# Design review: a minibinder for mannose-1-phosphate guanylyltransferase/mannose-6-phosphate isomerase

The target is mannose-1-phosphate guanylyltransferase/mannose-6-phosphate isomerase from Actinomycetes.

Target sequence: MQQTADAQPTGPTQPEAPSVLVDERPWGRFEQLALNEQVTVKIITVEPGHRLSLQTHTSRDESWKVLDEGLTVEIGGVAWAPQVGEQVWIPRGVTHRVGCTGSSAARFVEVAYGEFDECDIVRLEDDYARPETPDRA

Starting binder sequence: SAELERRNRAALATLRLLQWVAQNPGPGGPESAYERIRSALARARELLEEADRGEHNLSPADRALTEELIVIIQRQLREMEPAVAEARRRRQQ

Predicted complex (target, then binder):
Amino acid sequence: MQQTADAQPTGPTQPEAPSVLVDERPWGRFEQLALNEQVTVKIITVEPGHRLSLQTHTSRDESWKVLDEGLTVEIGGVAWAPQVGEQVWIPRGVTHRVGCTGSSAARFVEVAYGEFDECDIVRLEDDYARPETPDRA
Amino acid sequence: SAELERRNRAALATLRLLQWVAQNPGPGGPESAYERIRSALARARELLEEADRGEHNLSPADRALTEELIVIIQRQLREMEPAVAEARRRRQQ
């Protein structure tokens, strides 16, 4: 499959869609999310009725691999409910948020490409879900 | 200004995201792909409106790209309508 990412030659400051290789084999397949590159990988669990802060970061792209049903995402203003197994691209500089609208906690794998820097994160909205939610301060 | 430059970069990244969404229908059925692509259409229109309001600048080339993408997405949605209708009918059975 031909890569459709920006052809700009100027290097790492431009967003690059991840090249997810799907390798078909007689026993099934694997999906390669990264190969021999610096990444930070997290599994993130979102509890029912909660959502993460709306945020952006400028120095890295991210890829999310959805593990469970019930997530709703907003990436650059595009909102949808991703399916299990779906790959979601978060270009650098684009606002993003994920929440769980299902009845059970839902997870995704976050792959952040490049050096991870907490100082690069800008939180635009950081909802405390409800004042009557006693498990949250 | 630095703030305008940040908004410009975000707008361009958004355009690239919209191109990616249009090219990557995801693993779900036609109803799922349709809803995602409809959301992308709405966002593409907002991107032009934001530029018209001066919230960011789109080069003439990037504006033309956004307009072309809207046409492509509209065609995709029309082409998906039979499969979406069939999927909805099957759920009702």

All structures here are computed predictions, and all outcomes come from scoring their interfaces rather than from measurement.

## 1. R43P

Arg43, in the binder's second helix, hydrogen-bonds to the backbone of target Gly76 and lies along Gly76, Gly77 and Val78. With proline in its place, predicted affinity decreases sharply, and the starting sequence remains the working design.

The variant cannot be placed reliably on the target. Proline lacks arginine's reach and hydrogen-bond donors, and it probably distorts the helix as well.

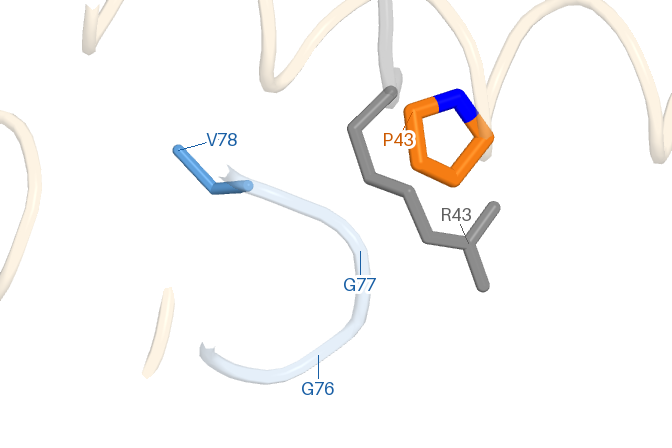
R43P laid onto the earlier design's pose, with the old side chain in gray, the new one in orange, and target Gly76, Gly77 and Val78 in blue. Dashes in these pictures mark polar contacts in a single prediction; the text counts only contacts that most of the models share.

## 2. L17F

Leu17, in the binder's first helix, rests against target Ile75 and Pro91. Swapping it for phenylalanine is expected to enhance affinity, and this variant becomes the working design.

Phe17 keeps those partners and also reaches target Val78, Trp80 and Trp89. The binder shifts, losing the hydrogen bond from its Ser39 to the target's Ala79 backbone and the contact of its Arg43 with Val78. Fuller coverage of the hydrophobic patch by the larger ring seems to outweigh these losses.

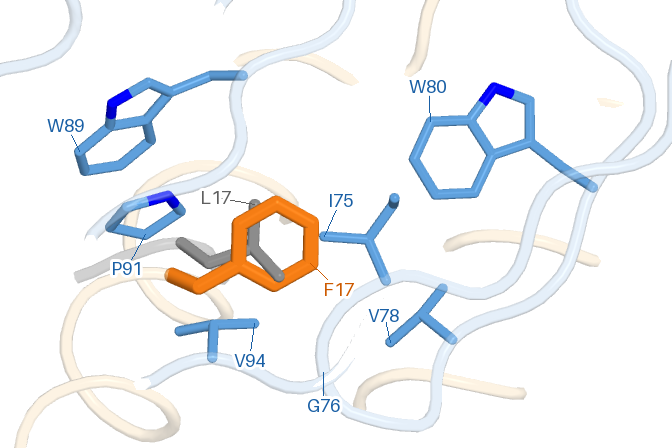
L17F among target Ile75, Gly76, Val78, Trp80, Trp89, Pro91 and Val94.

## 3. A40L

Ala40, in the binder's second helix, only grazes target Val78. When it becomes leucine, the modelled interaction gets much weaker, so alanine stays.

No dependable bound arrangement emerges. Leucine would suit a valine neighbor chemically, which suggests that the obstacle is a lack of room between the helix and the target strand.

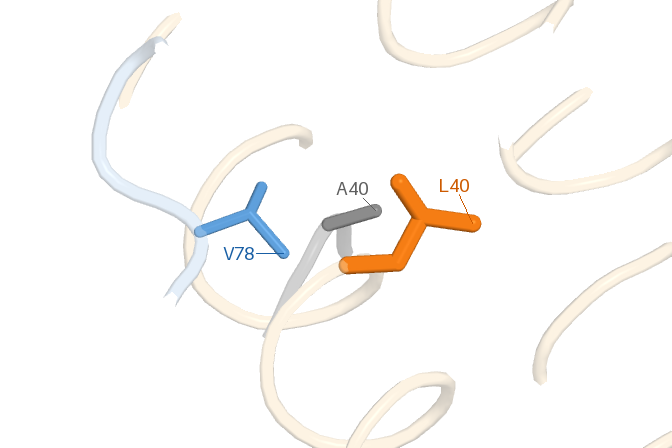
A40L beside target Val78.

## 4. A40E

This variant puts glutamate in place of binder Ala40, with its light touch on target Val78. Predicted binding is greatly reduced, and the swap is dropped.

The binder's placement is again uncertain. Glutamate adds bulk, and burying its charge against a nonpolar valine would probably carry a further cost.

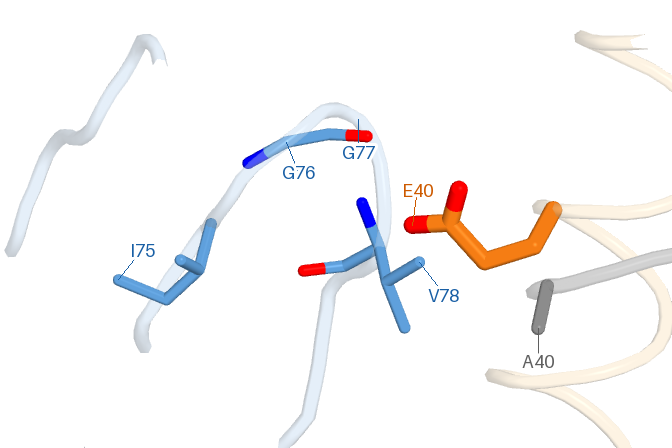
A40E laid onto the earlier design's pose, with target Ile75, Gly76, Gly77 and Val78.

## 5. A10E

Ala10, in the binder's first helix, makes marginal contact with target Gly93. The glutamate variant is far superior by the score and takes over as the working design.

Glu10 lies against target Thr95, and binder Ala13 gains contact with target Val94, while binder Phe17 loses target Trp89. The longer side chain may help seat the helix along this target loop. No salt bridge appears, and the contacts only partly explain so large a gain.

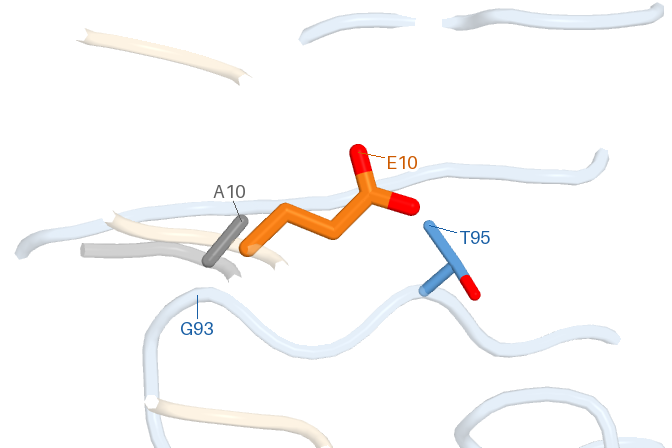
A10E with target Gly93 and Thr95.

## 6. F17P

Binder Phe17 now covers target Ile75, Val78, Trp80 and Pro91. Replacing it with proline is expected to reduce affinity severely, so phenylalanine is retained.

The prediction yields no trustworthy pose. Proline removes the ring that spans the hydrophobic patch and, having no backbone NH, probably also disrupts the first helix. This variant cannot separate the two effects.

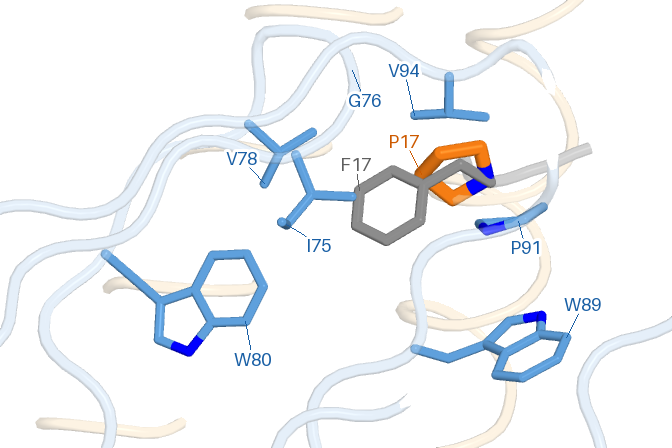
F17P among target Ile75, Gly76, Val78, Trp80, Trp89, Pro91 and Val94.

## 7. A40R

Binder Ala40, still just brushing target Val78, is changed to arginine. Predicted affinity decreases steeply, and the working design stands.

Arg40 does pack against Val78. Binder Arg43 gains that contact too and binder Trp20 reaches target Ala17, but binder Phe17 comes off Val78. With hydrophobic, acidic and basic replacements all faring badly, size is the likeliest shared problem at position 40.

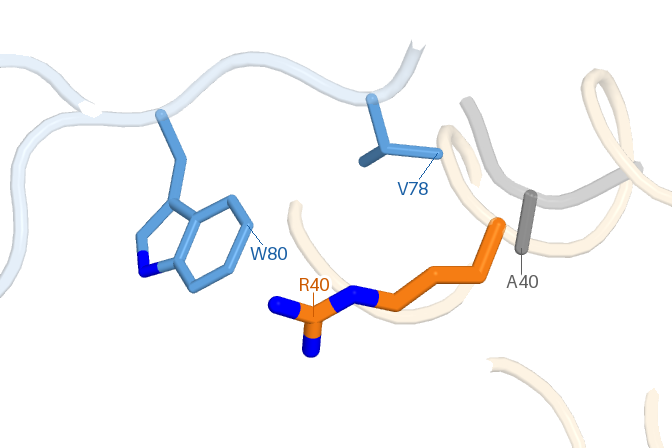
A40R next to target Val78 and Trp80.

## 8. P27N

Pro27, in a binder loop, touches target Gln83 and Glu86. With asparagine here, predicted binding is improved, and the swap is carried forward.

Asn27 stays against Glu86 and hydrogen-bonds to the backbone of target Gly85 and Gln87. As the pose shifts, binder Ser32 bonds to Glu86, binder Glu35 meets target Trp80, and binder Trp20 meets target Ala17. Binder Ala13, Thr14 and Phe17 lose target Val94, Gly76 and Trp80, respectively. The gain plausibly comes from engaging the target's exposed polar groups, to which proline cannot donate a hydrogen bond, although a freer loop may also contribute.

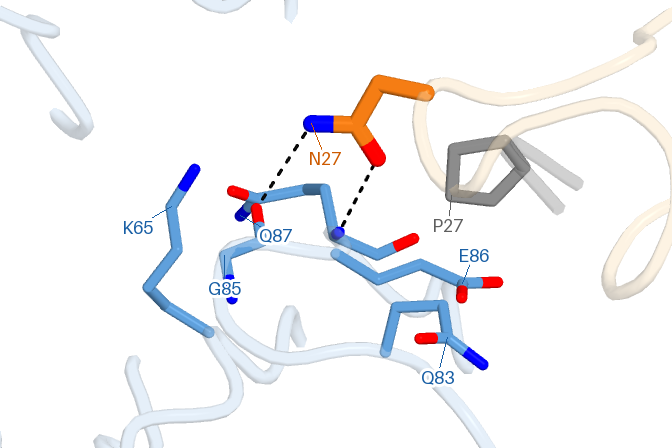
P27N with target Lys65, Gln83, Gly85, Glu86 and Gln87.

## 9. D62I

Asp62, in the binder's third helix, has no consistent contact with the target. The isoleucine variant is inferior by the score and is set aside.

Ile62 finds no lasting partner either, yet the pose moves. Binder Ala13, Thr14 and Phe17 regain target Val94, Gly76 and Trp80, while binder Asn27 loses its contact with target Glu86 and its bonds to the Gly85 and Gln87 backbone. Releasing the loop may account for the decline, but the contacts do not show how position 62 causes it.

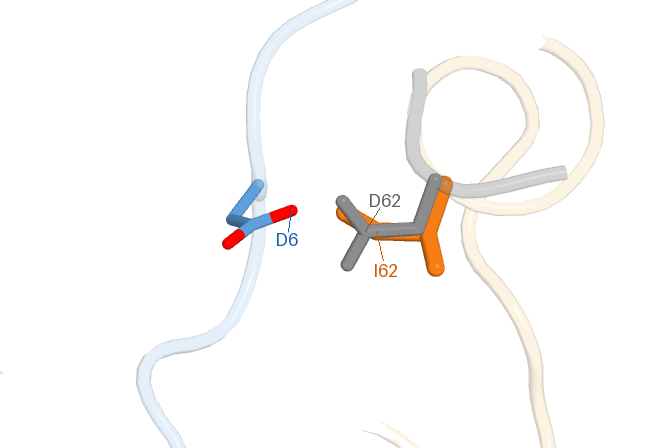
D62I with the old binder laid onto the new pose, and target Asp6.

## 10. I37Q

Ile37, in the binder's second helix, likewise lacks a regular target partner. On changing it to glutamine, the modelled interaction gets stronger, giving a new working design.

Gln37 makes no persistent contact, so the effect appears indirect. The pose shifts, returning binder Ala13, Thr14 and Phe17 to target Val94, Gly76 and Trp80. Binder Trp20 leaves target Ala17, and binder Asn27 loses its bond to target Gly85. Unlike D62I, this swap restores the first helix's contacts while preserving the loop's bond to target Gln87, which may explain their different outcomes.

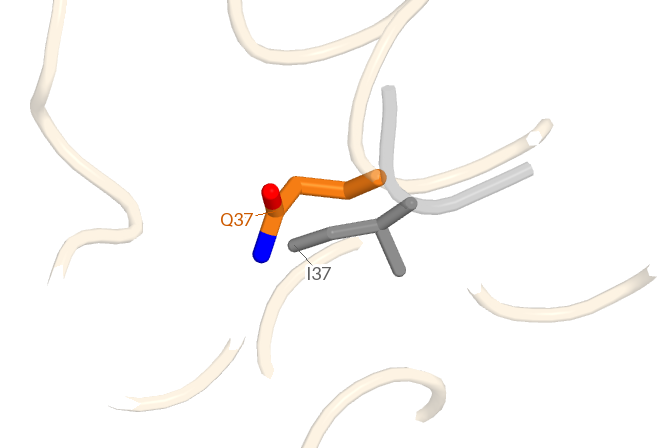
I37Q, with no target residue near enough to be drawn.

## 11. A13W

Ala13, in the binder's first helix, sits against target Gly93 and Val94. Tryptophan at this position is expected to reduce affinity and is not adopted.

Trp13 keeps those neighbors and adds target Pro12 and Arg92, while binder Ser39 gains contact with target Ala79. However, binder Glu10, Thr14 and Trp20 lose target Thr95, Gly76 and Val88, respectively. The bulky ring seems to win its own contacts at the expense of the rest of the helix.

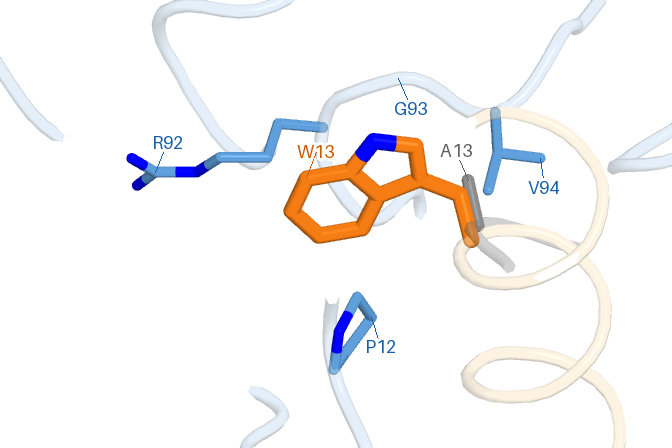
A13W with target Pro12, Arg92, Gly93 and Val94.

## 12. R36T

Arg36, in the binder's second helix, lies against target Trp80 and forms a salt bridge with target Glu86. With threonine, predicted affinity decreases, so arginine stays.

Thr36 still touches Trp80, but a short, neutral side chain cannot make the salt bridge, and that is the likely cost. Nearby, binder Ser32 trades target Pro82 for Gln83, and the backbone of binder Gly29 loses its hydrogen bond to Gln83.

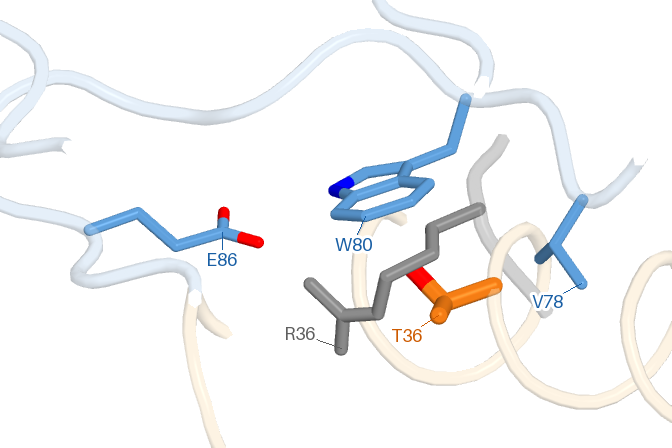
R36T with target Val78, Trp80 and Glu86.

## 13. E35G

Glu35, in the binder's second helix, contacts target Trp80 and hydrogen-bonds to the backbone of target Ala81. Predicted binding is essentially unchanged with glycine, and the working design keeps glutamate.

Gly35 only skims target Ala79 and Trp80, and the hydrogen bond is gone. Glutamate's contacts apparently bring little net benefit, perhaps because they barely repay the cost of taking its carboxylate out of water.

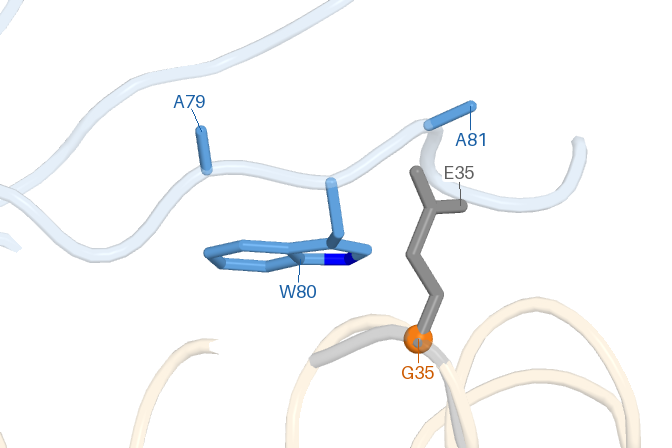
E35G beside target Ala79, Trp80 and Ala81.

## 14. N27K

Binder Asn27 now hydrogen-bonds to the backbone of target Gln87. The lysine variant is about level by the score, so asparagine remains.

Lys27 also bonds to Gln87, and binder Phe17 picks up target Val88. A different polar side chain seems able to serve the same purpose in this loop, with no evident benefit from the positive charge.

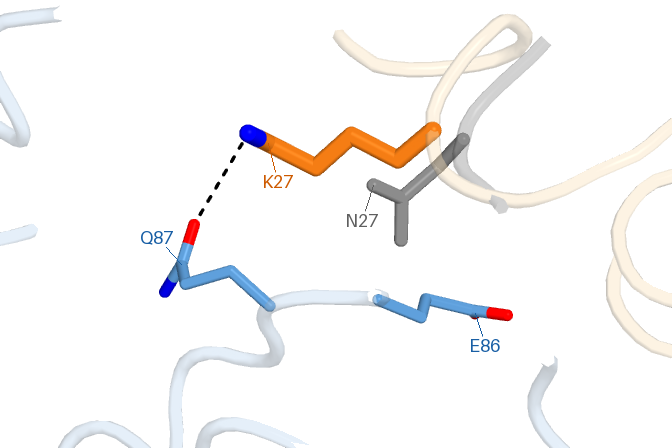
N27K with target Glu86 and Gln87.

## 15. N27E

Here glutamate replaces binder Asn27, the partner of the target's Gln87 backbone. The modelled interaction is about as strong as before, and the swap is not carried forward.

Glu27 maintains a bond to that backbone and rests against target Glu86 and Gln87. Neutral, positive and negative residues perform alike, suggesting that a hydrogen bond to Gln87, or simply the absence of proline, matters more than charge.

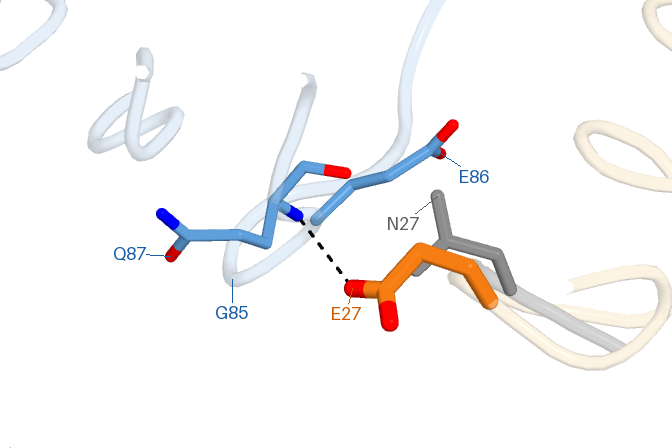
N27E with target Gly85, Glu86 and Gln87.

## 16. R36Y

Binder Arg36, which touches target Trp80 and pairs with target Glu86, is swapped for tyrosine. Predicted binding is reduced, and arginine is again retained.

Tyr36 contacts target Val78 and Trp80 but forms no salt bridge. Binder Trp20, Ser32 and Ser39 gain contacts with target Ala17, Gln83 and Ala79, while binder Ala13, Thr14 and Phe17 lose target Val94, Gly76 and Trp80. Threonine and tyrosine both keep position 36 against Trp80 and both fall short, pointing to the charge pair as arginine's probable advantage.

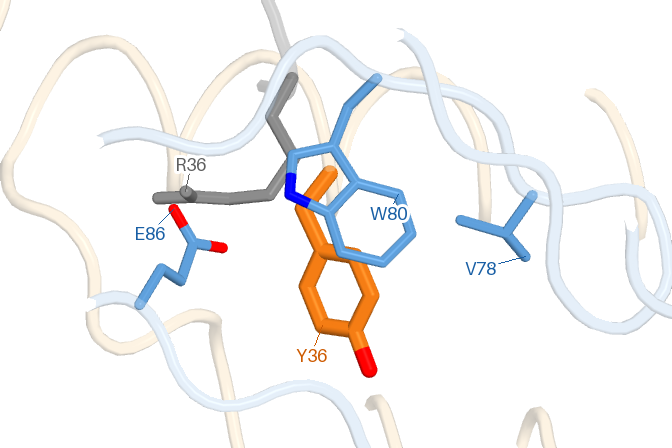
R36Y with target Val78, Trp80 and Glu86.

## 17. E35Q

Binder Glu35, set against target Trp80 and bonded to the target's Ala81 backbone, becomes glutamine. Predicted affinity hardly moves, leaving the working design as it is.

Gln35 reproduces both interactions. Together with the glycine variant, this suggests that neither the charge nor the side chain at position 35 contributes much.

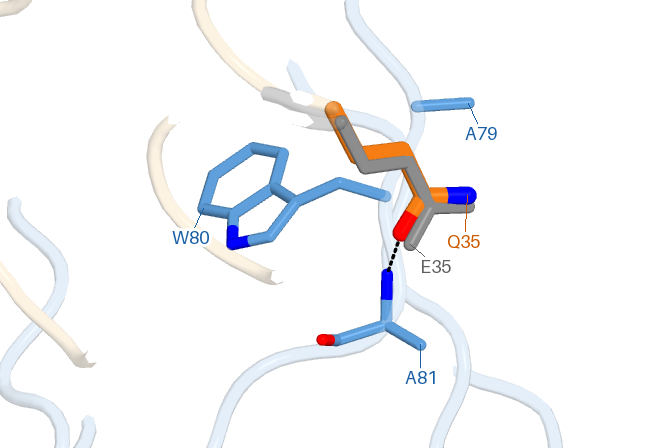
E35Q beside target Ala79, Trp80 and Ala81.

## The final design and what the target wants

The best design overall is A10E+L17F+P27N+I37Q. Its predicted affinity is far higher than that of the starting binder, and its interface is modelled with confidence.

Final binder sequence: SAELERRNREALATLRFLQWVAQNPGNGGPESAYERQRSALARARELLEEADRGEHNLSPADRALTEELIVIIQRQLREMEPAVAEARRRRQQ

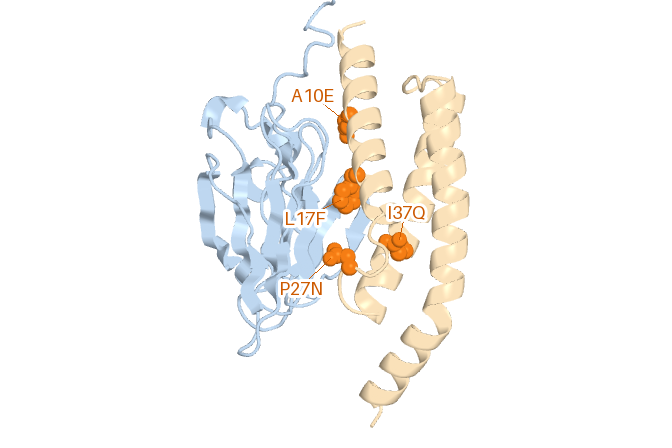
The whole final complex, with the target in pale blue, the binder in pale orange, and the side chains that differ from the start as orange spheres.

The predictions favor an aromatic ring at binder position 17, where phenylalanine covers target Ile75, Val78, Trp80, Trp89 and Pro91. Binder Trp20, which is not varied here, extends that packing over target Val88 and Trp89. Along the target loop from Gly93 to Thr95, glutamate is preferred to alanine at binder position 10, and alanine to tryptophan at 13.

On the binder's second helix, the predictions favor Arg36 for its salt bridge to target Glu86, a small Ala40 facing target Val78, and Arg43 reaching the target's Gly76 backbone, although Arg43 is compared only with proline. Glutamine at 37 helps, apparently indirectly. Binder position 27 does well with a polar residue that bonds to target Gln87, whatever its charge, and position 35 tolerates both glycine and glutamine.

The predictions argue against proline in the contacting helices, bulk at binder positions 13 and 40, and loss of the positive charge at 36. Swaps without direct target contact also need checking, since D62I shifts the pose and lowers predicted affinity.